User: My target is a helix-turn-helix transcriptional regulator from Bacillales: MPLSVPIWNEGRVGSVLRLLLMMEFGTLINACRTRAGFSQEKLAEMLNRSRSCISKFEKNKKTVDAETFFRVLDLTNSKDILFSIASGVDFVTIAQQILQVTGVGG

My starting design is a 66-residue minibinder: DQEARDARRLLRYESILAAVIEGMRNGPPGDWEIYVIDFVNAQRAFKRTLKRILRAKGLAHLIEPQ

Backbone model:
């Protein structure tokens, strides 16, 4: 049993770790755009980018820069959504649990 | 040594992320661009450091899709 008590298991910590590790900003761009009702072409026009560029961002085939990501949140009125997702991730507990379980940091 | 550095990085990025989230909650609205930029950068660094620790300890299965 590699995980300690109070524990890494399939409960809250495991679920949050998976959410964090699978969270990609391209996935958030897709969700924000779709919720706002914008096509990829419309968002591309608003950002002065090609539709292909937006498609690559959304598939996580191209890393979006932080300024462009902010522009997407602004254009889609999704700043509250980012706050909601970010505050749902318990970074403190993840860091503490991982360092405890792995023995890293001595 | 590399493990000690990764532990310090993980804790540092966690501290930055906590401060950024608090700024999003309670900070001036005009600072939102700064908070988003800092969040994106720190979250990427946190994930990268976390993945490196897990891989080094043979726990890569925790970071791969099923």
């Amino acid at each position: 049993m590699p995980l300690s008590v109070p524990i890494w298991n399939e409960g809250r910590v495991g679920s949050v770790l998976r959410l964090l590790l699978m969270m990609e900003f391209g996935t958030l761009i897709n969700a924000c755009r779709t919720r706002a009702g914008f096509s990829q072409e419309k968002l591309a026009e608003m950002l002065n980018r090609s539709r292909s560029c937006i498609s690559k961002f959304e598939k996580n085939k191209k890393t979006v820069d932080a300024e462009t990501f902010f522009r997407v949140l602004d254009l889609t009125n999704s700043k509250d959504i980012l706050f909601s997702i970010a505050s749902g991730v318990d970074f403190v507990t993840i860091a503490q649990q991982i360092l405890q379980v792995t023995g890293v940091g001595g | 040594d590399q493990e000690a550095r990764d532990a310090r990085r993980l804790l540092r990025y966690e501290s930055i992320l906590a401060a950024v989230i608090e700024g999003m909650r309670n900070g001036p609205p005009g600072d939102w661009e700064i908070y988003v930029i800092d969040f994106v950068n720190a979250q990427r660094a946190f994930k990268r450091t976390l993945k490196r620790i897990l891989r080094a300890k043979g726990l890569a299965h925790l970071i791969e899709p099923q």

How does it sit?

Reply: All structures and outcomes here are computed, not measured. The binder lays two helices across a largely hydrophobic surface. The first follows the target from F83 to V104, while the second covers target L20, L21, F25, F69 and F70. Binder K47 forms a salt bridge with target E24.

User: Binder F39 and V40 pack around target F25, and binder L59 grazes target T102. What is expected of F39L+V40A+L59M?

Reply: Binding is likely far weaker, so the start remains the incumbent, our best design so far. No reliable pose emerges. Shrinking two neighboring interface residues may cost packing, but the mutations aren't separated.

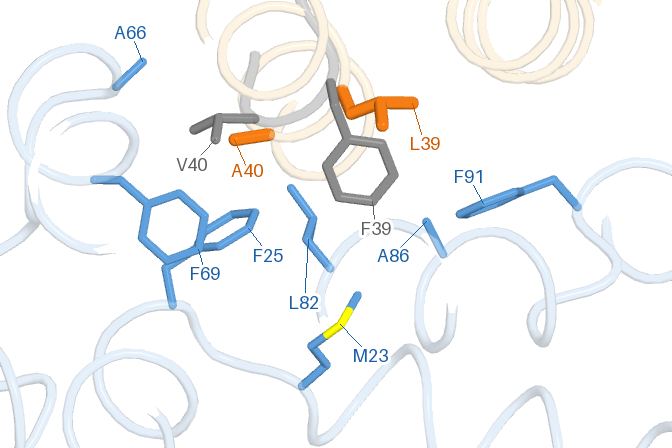
F39L+V40A, overlaid on the starting pose near target F25, F69 and L82, with old side chains gray, new ones orange and target residues blue. Here and below, any dashes link polar atoms that lie close in one sampled model; a bond that most other predictions lack is treated as absent in the text.

User: Binder E14, in the first helix, lies against target F91, V92 and A95. Would E14A improve on the incumbent?

Reply: Yes, a predicted improvement, and it is kept. Alanine still touches target F91 and V92, probably sparing the cost of burying a charge beside them.

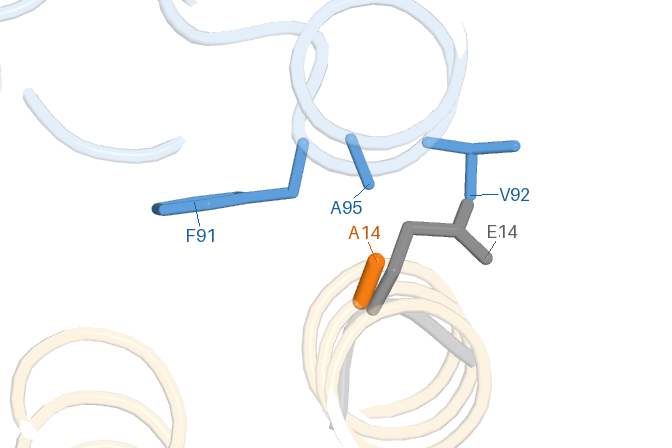
E14A beside target F91, V92 and A95.

User: Binder K57 touches target T102 and V104. Is K57R predicted to strengthen or weaken binding?

Reply: Neither; predicted binding stays about the same, so K57 remains. Arginine adds a hydrogen bond to the target's T102 backbone, without evident benefit.

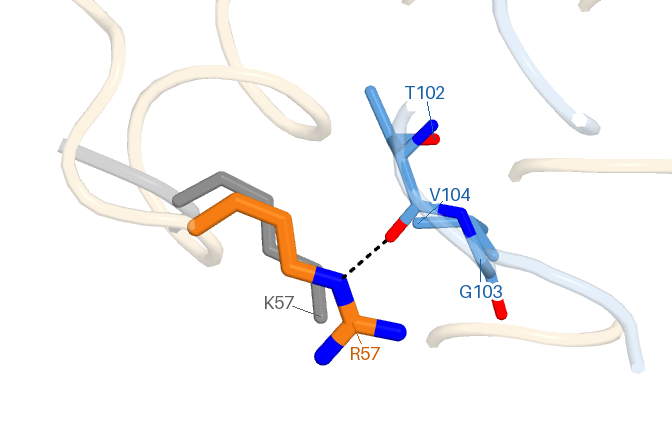
K57R beside target T102, G103 and V104.

User: Binder L11 rests on target A95 and L99. How should L11I compare?

Reply: Likely comparable, and it isn't adopted. Isoleucine keeps both contacts and adds target Q96, suggesting that either hydrophobic shape fits.

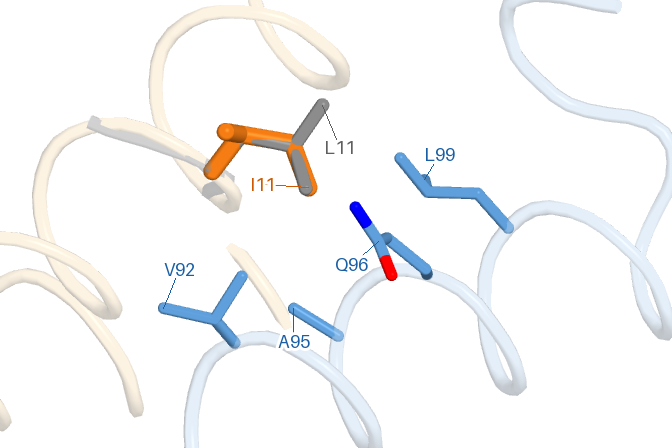
L11I near target A95, Q96 and L99.

User: Binder L17 touches target F91, and binder A18 skims target V92. Would L17I+A18Q+K57R be an upgrade?

Reply: No, a predicted setback. Q18 hydrogen-bonds to the target's V89 backbone, but binder M24 and F39 lose target L82 and F91, respectively. Since K57R alone is neutral, the first-helix mutations may be disturbing the fit.

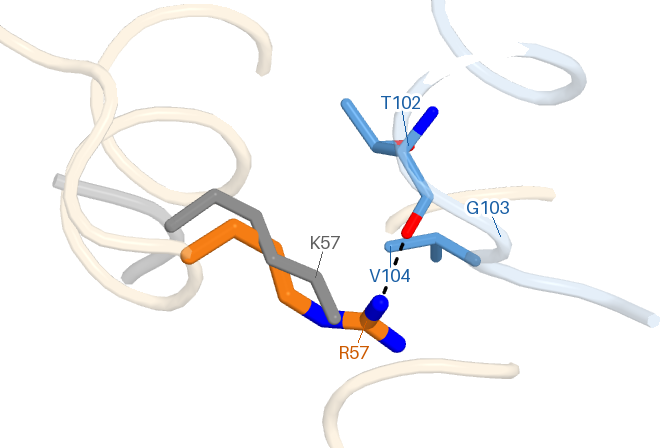
K57R in this mutant, near target T102 and V104.

User: Binder Q43, in the second helix, touches target F25, while binder D1 and I34 make no lasting contact. Does D1S+I34R+Q43F strengthen or weaken predicted binding?

Reply: It is predicted to strengthen it, and all three mutations carry forward. F43 nestles among target L20, M23, F25 and F91, while S1 and R34 stay unengaged. Filling that hydrophobic patch is a plausible cause, though no mutant isolates it.

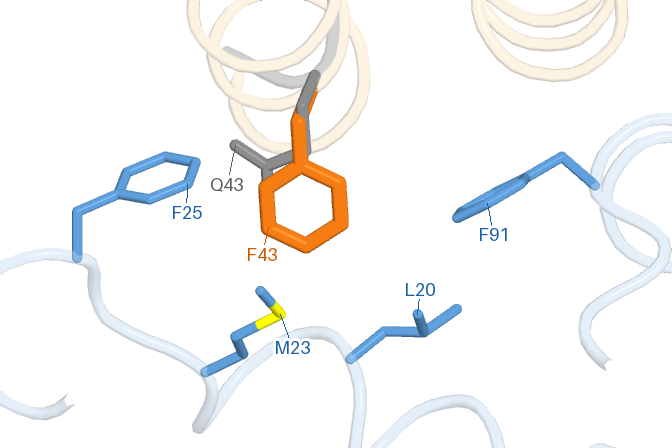
Q43F among target L20, M23, F25 and F91.

User: Binder E64, in the terminal loop, has no stable partner on the target. What is the forecast for E64P?

Reply: Likely improved, and it joins the incumbent. Proline settles against target L21 and M22, adding nonpolar contact and perhaps stiffening the loop.

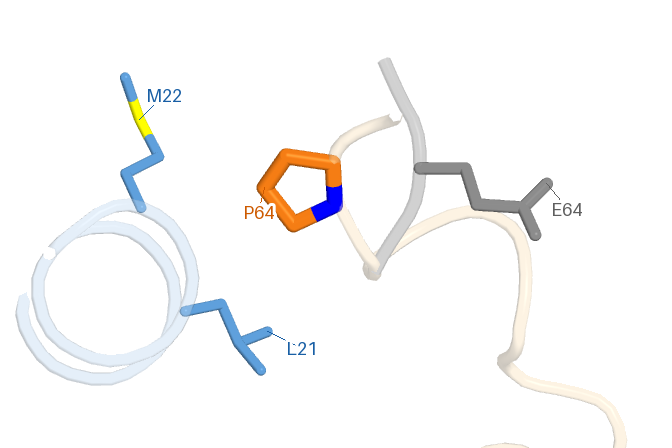
E64P beside target L21 and M22.

User: Binder E33 touches target F70, binder F43 its hydrophobic patch, and binder L62 target W8. Would switching to E33Q+F43H+L62I help?

Reply: No, it is modelled as a setback. Q33 and I62 keep their partners. H43 hydrogen-bonds to the target's L20 backbone but loses target F91, as do binder I21 and F46. A polar ring probably suits this patch less well, though the other mutations may contribute.

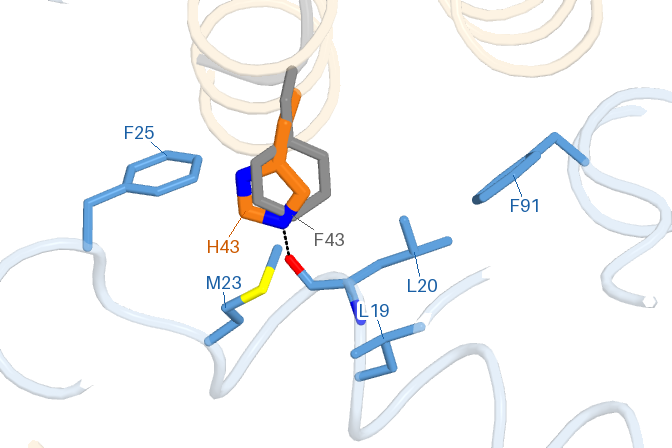
F43H near target L20, M23, F25 and F91.

User: Binder V36 sits among target F69, F70, L73 and L82. Is V36K expected to bind more or less tightly?

Reply: It is predicted to bind far less tightly. Lysine retains only target F70, presumably because its long, charged side chain cannot settle into this nonpolar pocket. A new salt bridge between binder K51 and target E24 doesn't compensate.

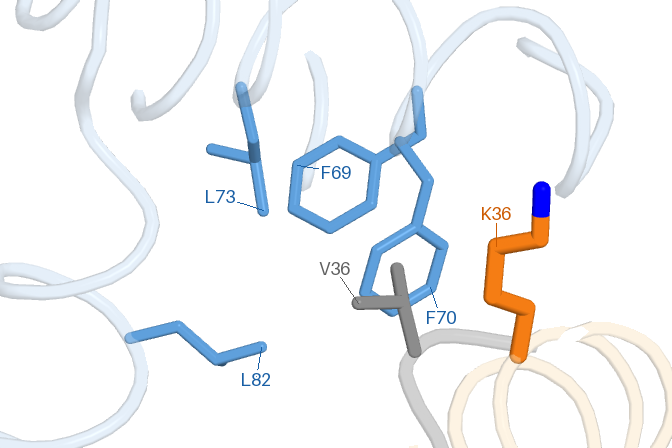
V36K with target F69, F70, L73 and L82.

User: Binder I21 meets target A86, S87 and F91. What is expected of I21V?

Reply: Likely comparable, so I21 stays. The shorter valine loses target F91, a contact that appears dispensable here.

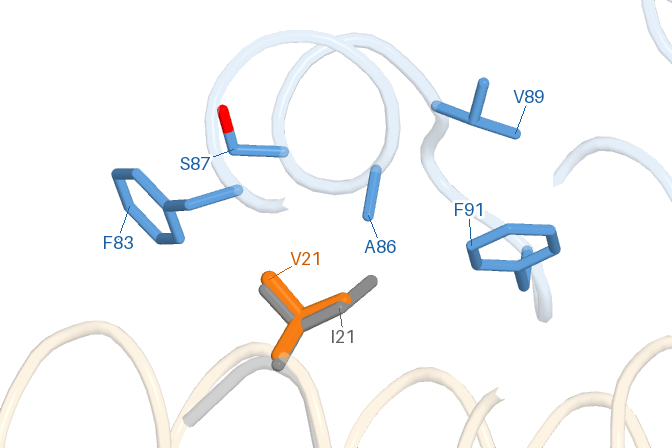
I21V near target A86, S87 and F91.

User: Binder A7 touches target L99, binder E33 target F70, and binder K57 target T102 and V104. Would A7S+E33I+K57A beat the incumbent?

Reply: No, the prediction is a lateral move. S7 and I33 keep their partners, and A57 holds only target T102. These positions seem tolerant, although opposing effects could cancel.

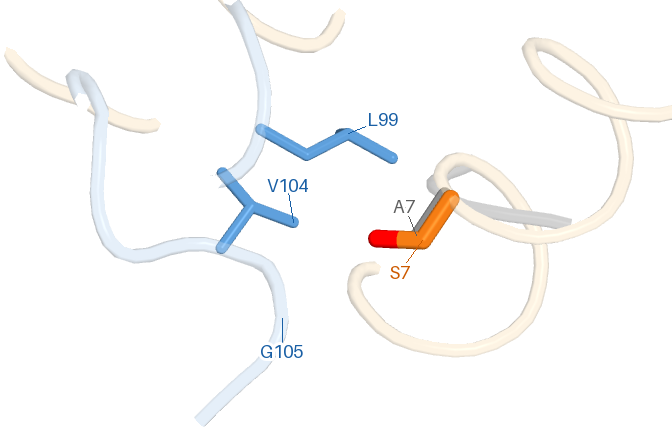
A7S near target L99, V104 and G105.

User: The binder's last residue, Q66, brushes target E24. Does Q66F strengthen or weaken binding?

Reply: Neither; computed binding hardly moves, and Q66 stays. Phenylalanine reaches target M22, but a chain end may be too mobile to profit.

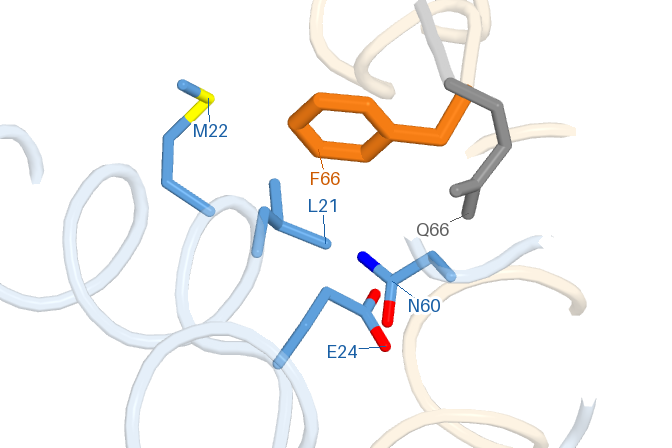
Q66F near target L21, M22 and E24.

User: Binder F39 now contacts target F25, L82 and A86. How should F39L fare alone?

Reply: Likely on a par with the incumbent, which stands. Leucine loses target F25 but keeps the other two. That casts suspicion on V40A in the earlier triple mutant, although that design also carries L59M and lacks F43, which might compensate here.

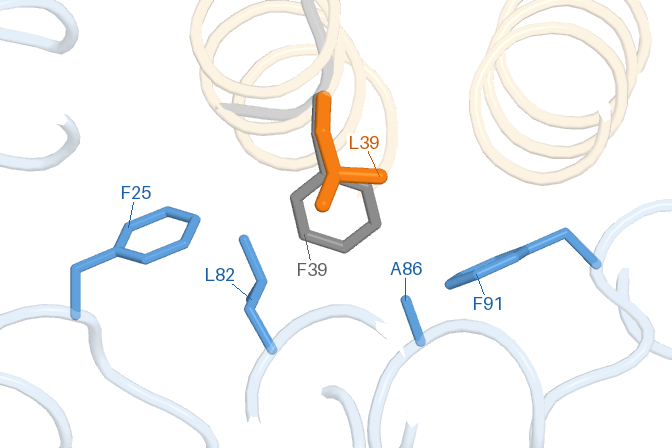
F39L near target F25, L82 and A86.

User: Binder V36 fills its pocket, K51 touches target L21, and binder I53 grazes target L99, T102 and V104. Would V36S+K51E+I53K be an improvement?

Reply: No, a step back is expected. S36 keeps only target F70, E51 nearly leaves target L21, and K53 leans on target L99. As with V36K, lost hydrophobic packing in the pocket is a likely cause, though it isn't isolated here.

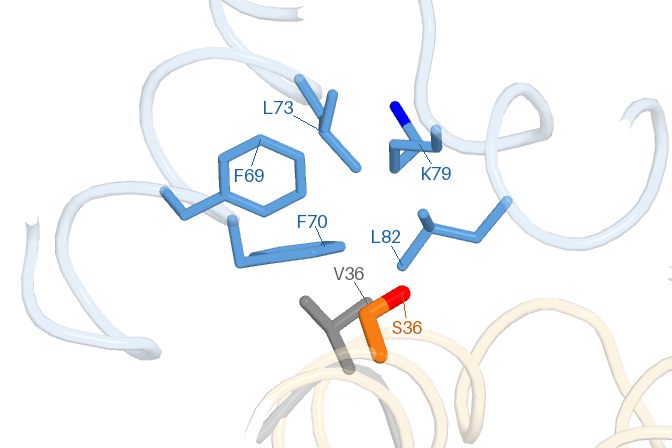
V36S with target F69, F70, L73 and L82.

User: Binder L17 meets target F91 from within the first helix. Which way does L17P move binding?

Reply: It is predicted to weaken it greatly. Proline still touches target F91, although binder I21 no longer does. Contacts hardly explain so large a drop; proline, lacking a backbone NH, probably disrupts the helix.

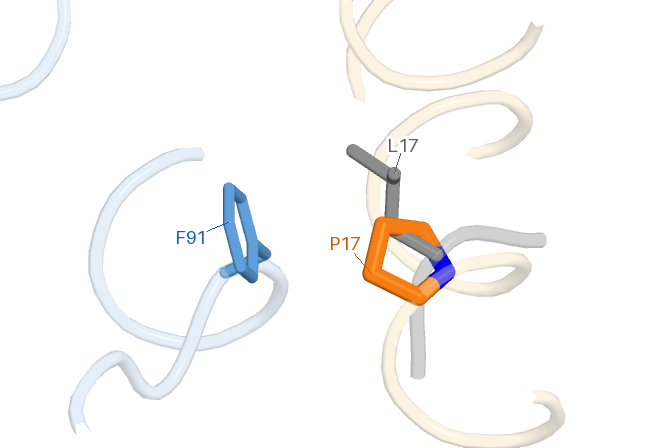
L17P beside target F91.

User: Binder L54, late in the second helix, rests on target L21. What is the outlook for L54Q?

Reply: Likely impaired. Glutamine makes no persistent contact, and binder P64 loses target L21 and M22, suggesting that leucine supports a small hydrophobic cluster that includes the loop.

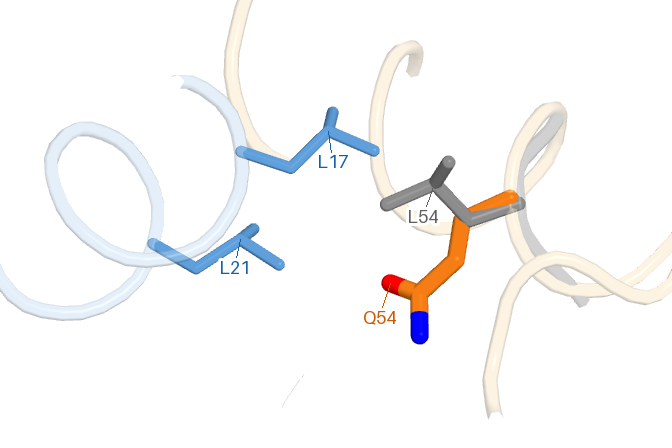
L54Q near target L17 and L21.

User: Binder I53 only skims target L99, T102 and V104. Would I53F improve on the incumbent?

Reply: No, it is computed to be a sideways step. Phenylalanine engages all three plus target I98, but binder L10 loses target L99 and binder K57 loses target V104, so the gains may be offset.

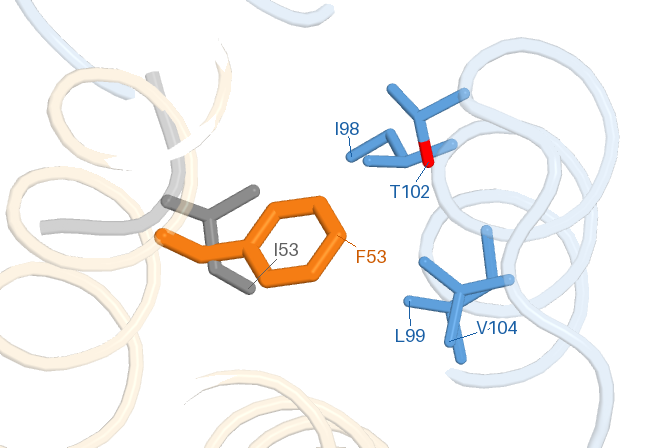
I53F among target I98, L99, T102 and V104.

User: Binder L59, in the loop, now touches target W8. Is L59F predicted to strengthen or weaken binding?

Reply: Neither; predicted binding is much the same. The ring keeps target W8 and adds T102, but leucine apparently suffices and is retained.

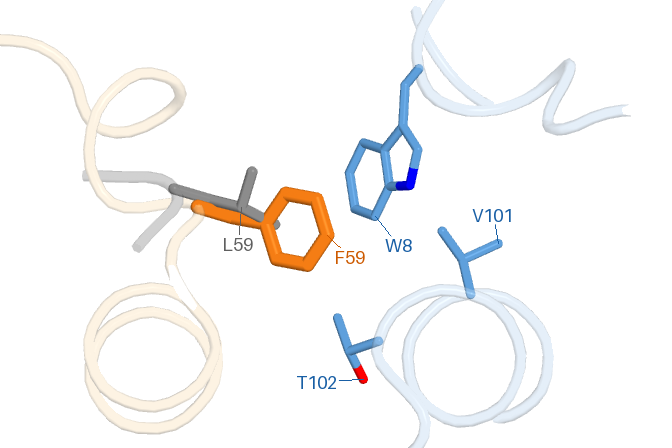
L59F near target W8, V101 and T102.

User: Which design comes out best overall?

Reply: The one carrying D1S+E14A+I34R+Q43F+E64P: SQEARDARRLLRYASILAAVIEGMRNGPPGDWERYVIDFVNAFRAFKRTLKRILRAKGLAHLIPPQ

It has a confidently modelled interface and is predicted to bind far better than the start.

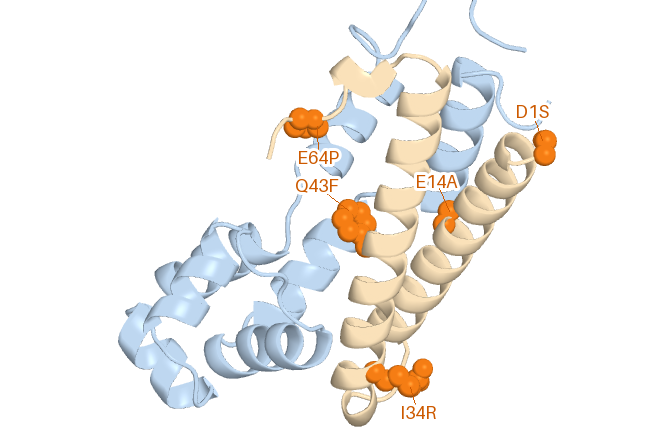
The final complex, with the target pale blue, the binder pale orange and side chains that differ from the start as orange spheres.

User: What does this target want from a binder?

Reply: The predictions favor intact helices presenting a fitted, nonpolar face. On the binder, that means a small, uncharged A14 against target F91 and V92, and a compact, hydrophobic V36 in the pocket by target F69 and L82. It also means L54 and P64 over target L21, and probably an aromatic F43 and a hydrophobic V40 around target F25.

Extra bulk at binder positions 53, 59 and 66 brings no predicted gain, and a new hydrogen bond is no guarantee of one. The predictions argue against proline at helical position 17, against charged or polar side chains at 14, 36 and 54, and probably against polar ones at 43.